# Mutations in a minibinder against a DUF3850 domain-containing protein

The target was a DUF3850 domain-containing protein from Planctomycetota.

Target sequence: MTYEEIFEYVDAEPFRPFRIQMVSGRTFDIRHPENIRVGEHAVVVFEYQSDNDRVFERFKMLGLSLIETIEHIDSPMAQN

Starting minibinder: PSEAEKLAEQYAFLREILREIVERRLRRLGRDEGAERRAEEIASRMVEHLKARDFERLKRLVREALGAELDVEAGPDDEVSITIRFRV

Computed backbone of the complex, before any changes:
Amino acid sequence: MTYEEIFEYVDAEPFRPFRIQMVSGRTFDIRHPENIRVGEHAVVVFEYQSDNDRVFERFKMLGLSLIETIEHIDSPMAQN
Amino acid sequence: PSEAEKLAEQYAFLREILREIVERRLRRLGRDEGAERRAEEIASRMVEHLKARDFERLKRLVREALGAELDVEAGPDDEVSITIRFRV
């Protein structure tokens, strides 16, 4: 995948949720544009988990060359 | 682009991600003045320690500068997972 191909999903207006599938078969669902950042050679996927009074940042950095496919995961009937 | 150039660009990308996270933390700690510059300095040092694979110094920097605990894990597909847990 190239930067431009992925950025079109992230910058889409309106935004539509999408799934990143890695060559290993592993997937990452992006439901909000703020949950992903796209760089020239990698993407960062932010994963938030809420604890009571605690704050944390969790993210995964994934190589662009290891992304196999990206597809929209919303449907006209299942849009949330 | 060479392997070295791609790696340098990946570290620059990671540094900017870390800079934003650090800046948010500094502002939450009430350290708004100069937060952007300080966050850039801290993020740069974090990346230096990551490049050197000096996870002890990396974790110590995060603890001392941010009151936080950092974990780094490698995953499948050369994935790098970073978790930073902020103390209340």
């Amino acid at each position: 995948m190239t930067y431009e191909e992925i950025f079109e999903y992230v910058d889409a207006e309106p935004f539509r949720p999408f799934r990143i599938q890695m060559v290993s078969g592993r997937t990452f669902d992006i439901r909000h544009p703020e949950n992903i950042r796209v760089g020239e050679h990698a993407v960062v996927v932010f994963e938030y988990q809420s604890d009571n009074d605690r704050v944390f940042e969790r993210f995964k950095m994934l190589g662009l060359s290891l992304i196999e496919t990206i597809e929209h995961i919303d449907s006209p009937m299942a849009q949330n | 682009p060479s392997e070295a150039e791609k790696l340098a660009e990946q570290y620059a990308f990671l540094r900017e991600i870390l800079r934003e996270i650090v800046e948010r933390r500094l502002r939450r700690l009430g350290r708004d003045e100069g937060a952007e510059r300080r966050a850039e300095e801290i993020a740069s040092r974090m990346v230096e320690h990551l490049k050197a694979r000096d996870f002890e110094r990396l974790k110590r920097l995060v603890r001392e500068a941010l009151g936080a605990e950092l974990d780094v894990e490698a995953g499948p597909d050369d994935e790098v997972s970073i978790t930073i847990r902020f103390r209340v």

None of these binders was made or assayed; all structures and binding effects are predictions.

## K6Y, R24S, R28M and I84Y

In the starting binder, the initial baseline, K6 lay against target H41, R24 formed a salt bridge with target E57, and I84 made a backbone hydrogen bond to that same glutamate. R28 had no stable contact. The mutant was predicted to bind much more weakly. Y6 still met target H41, but S24 and M28 made no lasting contact, and Y84 only grazed target E57 and F59. Losing both links to the glutamate was a plausible cause.

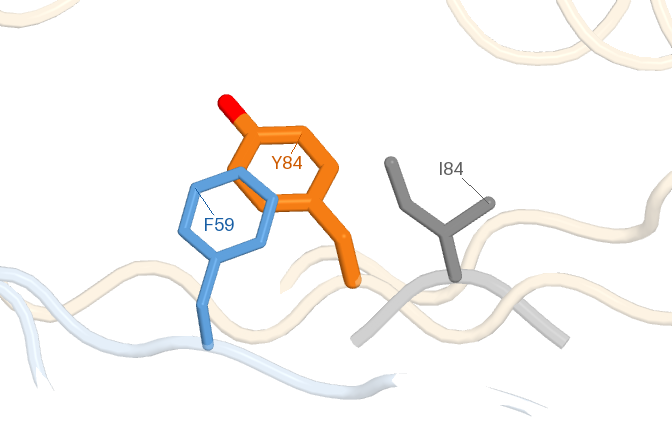
I84Y near target F59, with the old binder overlaid on the new pose, the old side chain gray, the new one orange and target residues blue. Dashes in these pictures mark polar contacts in a single prediction; some don't hold up in repeat predictions, and the text doesn't count them.

## R24S, R28Y and I82V

Besides the R24 salt bridge and noncontacting R28, this mutant altered strand residue I82, which met target F59 through backbone and side chain. The predicted outcome was a large loss of affinity. V82 kept both interactions and Y28 stayed off the target, while binder F86 lost its packing against target F56 and E57. Short, neutral S24 could not replace the salt bridge, again implicating R24.

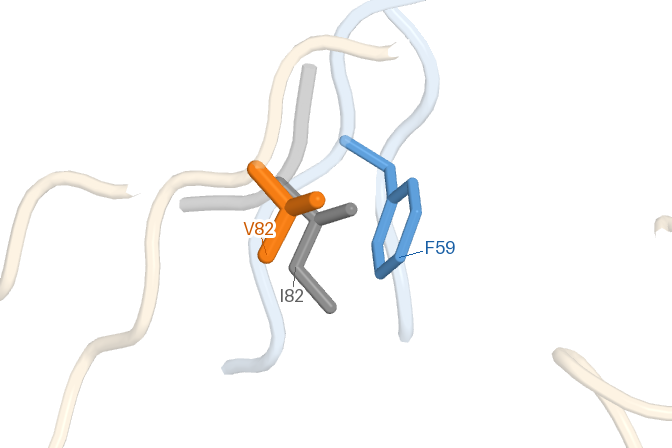
I82V beside target F59.

## K6L, F13W, E16D and L18F

In the binder's first helix, K6 touched target H41, F13 covered target R37–G39 and A42–V44, and L18 met target F59; E16 had no regular partner. Modelled affinity fell sharply relative to the baseline. No reliable pose emerged, so contacts could not explain the result, although tryptophan may have been too bulky for the F13 site.

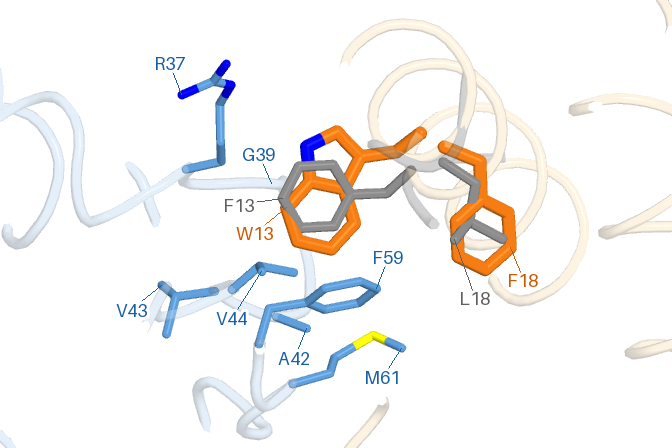
F13W and L18F with target R37, G39, A42–V44, F59 and M61.

## P1K, L14F and F86L

Terminal P1 brushed target H41, and helical L14 rested on target F59 and M61. On the strand, F86 hydrogen-bonded to the target V55 backbone and covered target V55–E57. The binding prediction strongly favored the baseline. K1 found no partner and F14 additionally reached target V44, whereas L86 retained only target F56. The aromatic ring may have been needed to hold this end of the strand.

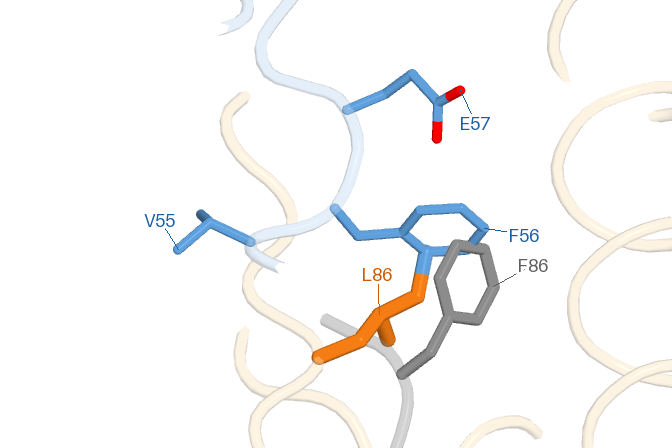
F86L beside target V55, F56 and E57.

## L14M, D77S and D78H

L14 sat on target F59 and M61, loop residue D77 touched target M22 and hydrogen-bonded to target S24, and D78 skimmed target M61 and L66. This mutant was expected to be a far weaker binder. M14 kept the leucine's partners, S77 moved to target L66, and H78 had no persistent contact. Neither the loop changes nor the more flexible methionine could be singled out as the cause.

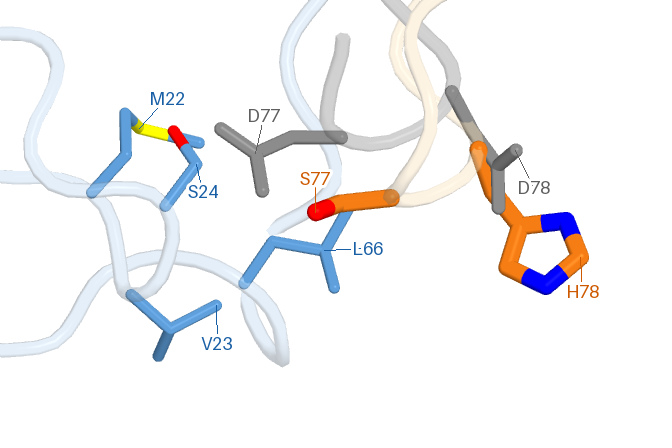
D77S and D78H near target M22, V23, S24 and L66.

## P1K, D77Y and T83V

P1 lay at the margin of target H41, D77 met target M22 and S24, and strand residue T83 hydrogen-bonded to target R58. A large affinity loss was predicted. K1 gained a salt bridge with target E40, but binder K6 left target H41. Y77 and V83 rested against target S24 and R58, respectively, without hydrogen bonding, so the lost polar interactions may have outweighed the new charge pair.

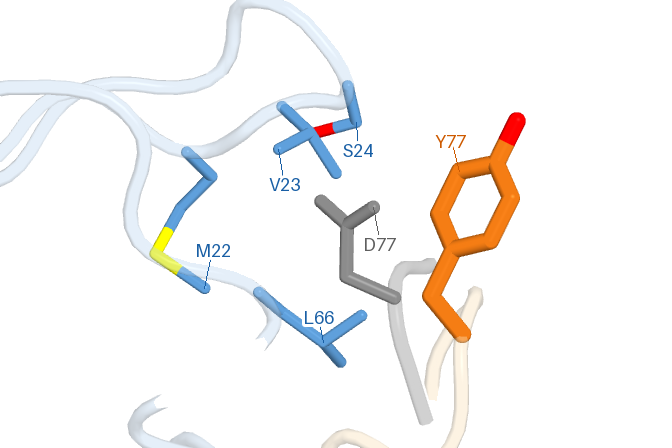
D77Y near target M22, V23, S24 and L66.

## I17L, E20K, R24E and V88S

I17 contacted target R37, F46 and F59, while E20 and R24 formed salt bridges with target R37 and E57, respectively. Terminal V88 touched target R54. Computed affinity dropped far below the baseline. L17 exchanged target R37 for V44, and S88 only brushed target D53. K20 now faced the like-charged target R37 and E24 had no partner, making the charge reversals the likeliest explanation.

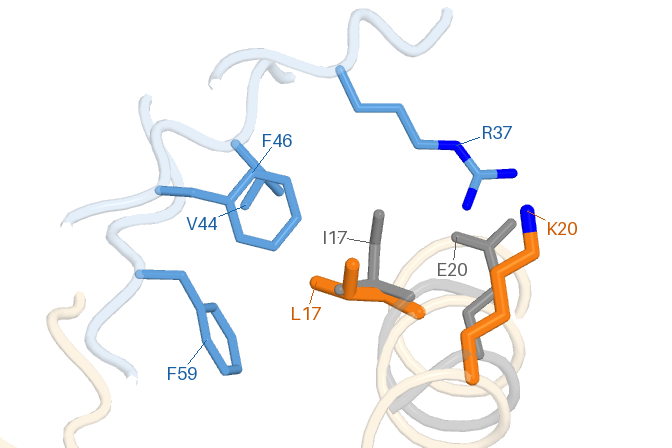
I17L and E20K with target R37, V44, F46 and F59.

## K6S, I17F, L18V and T83W

K6 met target H41, I17 lay against target R37, F46 and F59, L18 also touched target F59, and T83 hydrogen-bonded to target R58. The baseline held a wide advantage in predicted binding. S6 and V18 lost contact, F17 traded target R37 for V44, and W83 met target R58 without a hydrogen bond. Binder L14 also left target F59, suggesting poorer hydrophobic packing around that ring.

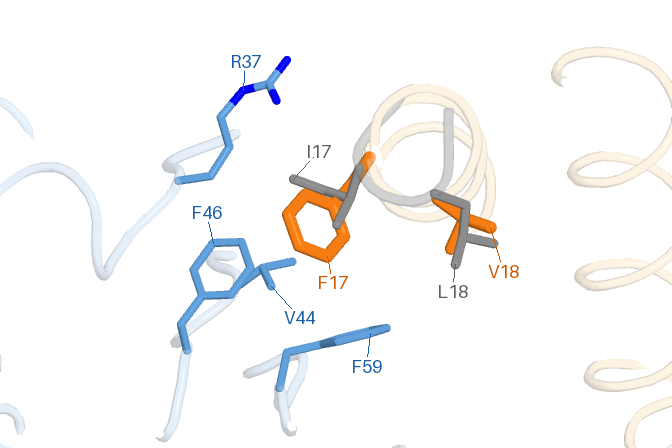
I17F and L18V with target R37, V44, F46 and F59.

## K6R, F13W, E79V and F86L

K6 touched target H41, F13 spanned target R37–G39 and A42–V44, and F86 covered target V55–E57. Strand residue E79 formed a salt bridge with target R26 and lay against target K60 and L62. The mutant was modelled as binding much less tightly. R6 kept its contact, W13 exchanged target R37 for M61, V79 retained only target L62, and L86 was almost detached. The lost salt bridge and loosened strand end probably both contributed.

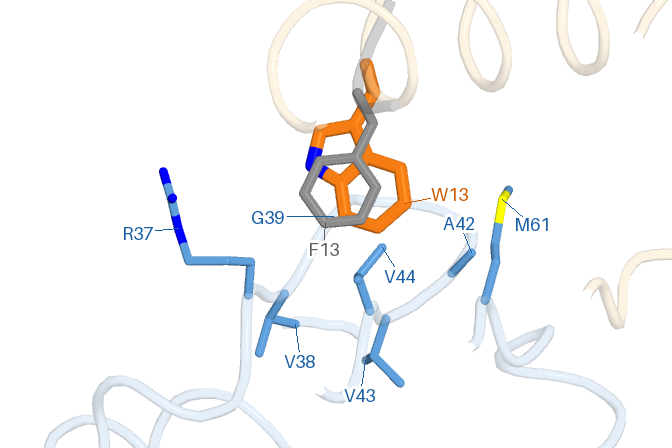
F13W with target R37–G39, A42–V44 and M61.

## K6E, L18I, E20Y and D78Y

K6 rested on target H41 and L18 on target F59; E20 paired with target R37, and D78 grazed target M61 and L66. The prediction was a loss of affinity, though a less severe one. E6 kept its contact and Y78 reached target K60, but I18 and Y20 scarcely met their former partners. The missing salt bridge and looser packing could account for the decline.

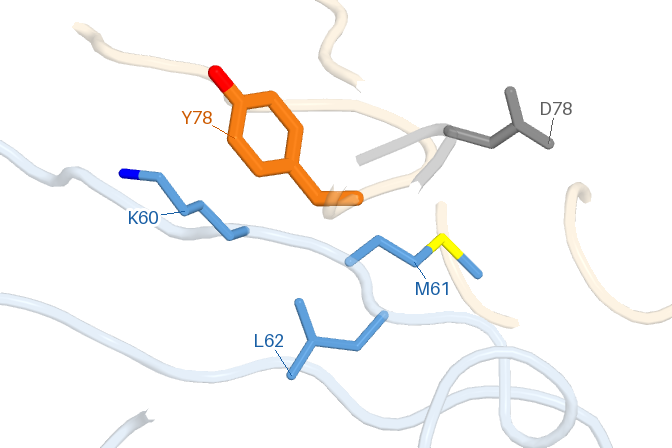
D78Y near target K60, M61 and L62, with the old binder overlaid on the new pose.

## E9M, E73S and I82M

Helical E9 touched and hydrogen-bonded to target H41, close to the like-charged target E40. E73 had no stable contact, and I82 paired with and rested on target F59. Predicted affinity rose, and this mutant became the baseline. M9 lay against target E40 and H41, S73 stayed off the target, and M82 preserved the isoleucine's interactions. Binder S81 gained a hydrogen bond to target K60, while binder I17 shifted from target F59 to V44. Relief of charge repulsion at position 9 was a plausible reason, although no mutation was isolated.

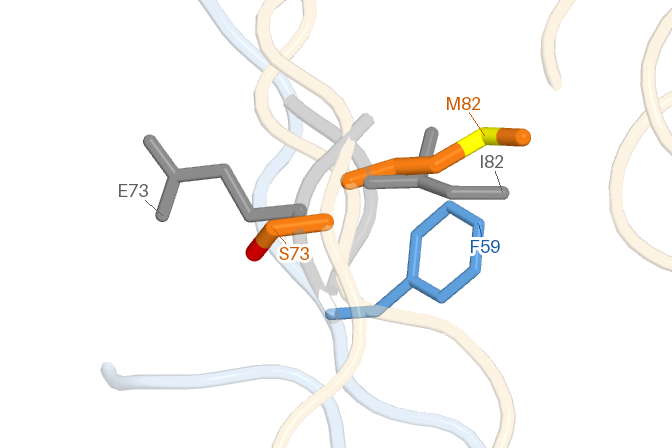
I82M and E73S, with target F59.

## D32T, A65E and A74V

D32 in a loop, A65 in the third helix and A74 in the first strand all lacked lasting target contacts. The mutant tied with the baseline in computed binding and was not retained. The new residues also stayed off the target. Binder D77 moved from target M22 and S24 to L66, suggesting that its hydrogen bond was dispensable here.

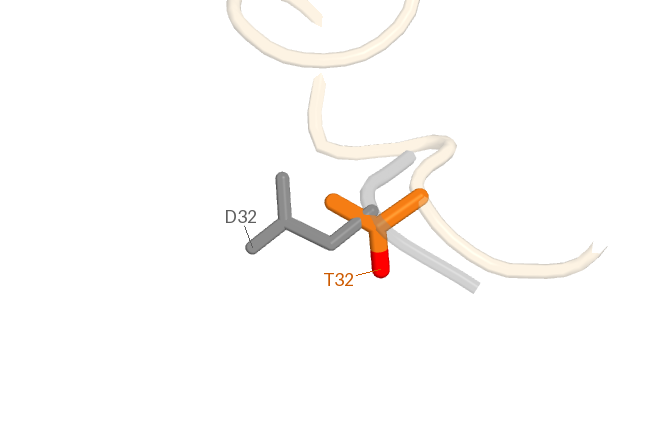
D32T, with no target residue near enough to be drawn.

## L18F, P76S, D78S and R85Q

In the baseline, L18 met target F59, P76 brushed target L66, D78 touched target K60, and R85 lay against target F56 near the like-charged target R58. The mutant was expected to bind about equally well, and the baseline was kept. In a shifted pose, F18 still met target F59, S76 lost contact, S78 grazed target L66, and Q85 hydrogen-bonded to target R58. Reduced repulsion may have been offset by lost packing, including that of binder L14 on target M61.

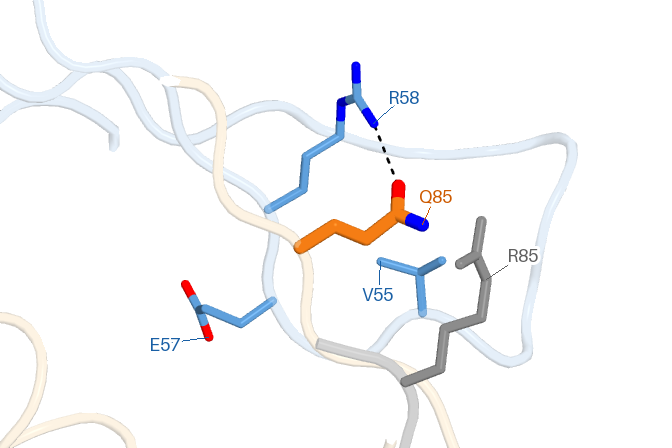
R85Q near target V55, E57 and R58, with the old binder overlaid on the new pose.

## D32T, A74V, D77N and D78N

D32 and A74 had no target partners; D77 met target M22 and S24, and D78 touched target K60. A gain of affinity was predicted, and all four mutations entered the baseline. T32 and V74 remained off the target, N77 rested on target L66, and N78 skimmed target M61. D32T and A74V had brought no gain alongside A65E, pointing tentatively to the asparagines, but the contacts offered no clear explanation.

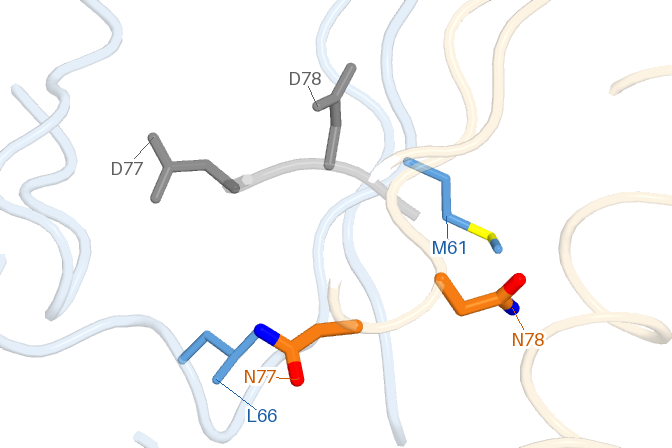
D77N and D78N near target M61 and L66, with the old binder overlaid on the new pose.

## K6M, L14F, I21V and R85G

K6 touched target H41, L14 target F59 and M61, and helical I21 target E57 and F59; R85 now only brushed target V55 and F56. Modelled affinity fell below the baseline. M6 and G85 kept similar contacts and F14 added target V44, but V21 lost target E57, and binder F86 no longer covered target F56 and E57. Glycine, a poor strand former, may have loosened the neighboring phenylalanine.

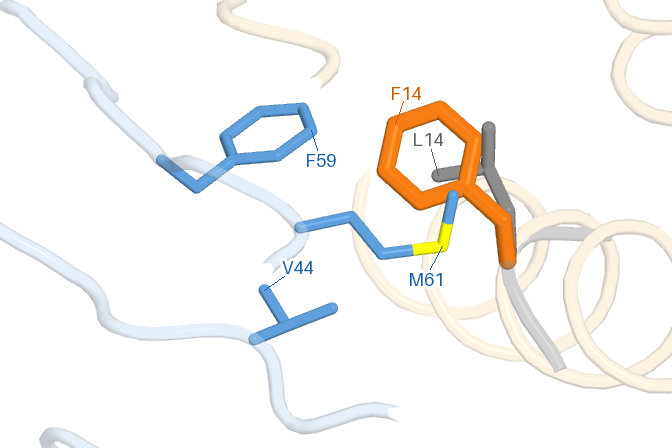
L14F with target V44, F59 and M61.

## K6I, H49Y, V74I and N77D

K6 lay against target H41 and N77 against target L66, while H49 and V74 had no steady partners. Predicted binding favored neither design, so the baseline stood. I6 and D77 kept those contacts, and Y49 and I74 made none. Binder M9 left target E40, and binder L14 left target M61. Tolerance of the restored aspartate suggested that D77N alone did not explain the earlier gain.

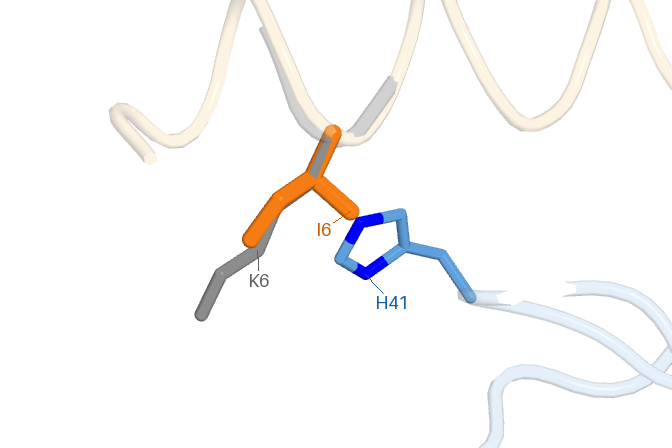
K6I beside target H41.

## Final design and interface preferences

The best design carried E9M, D32T, E73S, A74V, D77N, D78N and I82M. It had a confidently modelled interface and higher predicted affinity than the starting binder.

Final minibinder: PSEAEKLAMQYAFLREILREIVERRLRRLGRTEGAERRAEEIASRMVEHLKARDFERLKRLVREALGAELDVSVGPNNEVSMTIRFRV

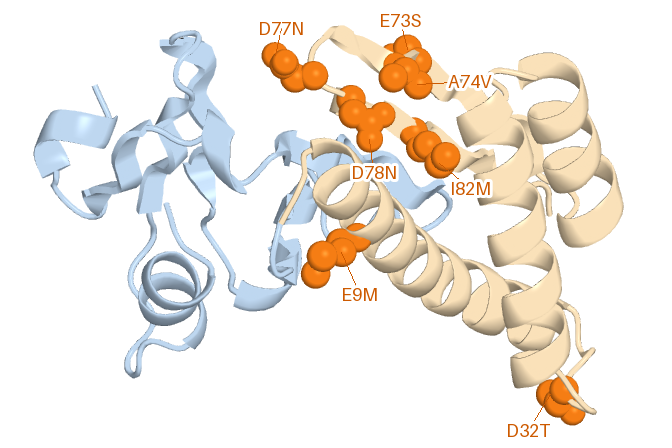
The final complex, with the target pale blue, the binder pale orange and side chains differing from the start shown as orange spheres.

The predictions favored a helix and an edge strand acting together, although mutations were always combined and individual preferences remain inferences. On the binder helix, they favored phenylalanine at 13 against target R37–G39 and A42–V44, and aliphatic residues at 14, 17 and 21 around target V44, F59 and M61. Position 18 accepted leucine or phenylalanine. Opposite charges were preferred at binder E20, R24 and E79, facing target R37, E57 and R26, respectively, as was neutral methionine at 9 beside target E40.

On the strand, the models favored backbone pairing of binder residues 80, 82, 84 and 86 with target M61, F59, E57 and V55, respectively, with methionine at 82, a hydrogen-bonding threonine at 83 and an aromatic ring at 86. Small polar residues suited 77 and 78. The changes to avoid, on these predictions, were broken salt bridges, tryptophan at 13, phenylalanine at 14, tyrosine at 84, glycine at 85 and leucine at 86.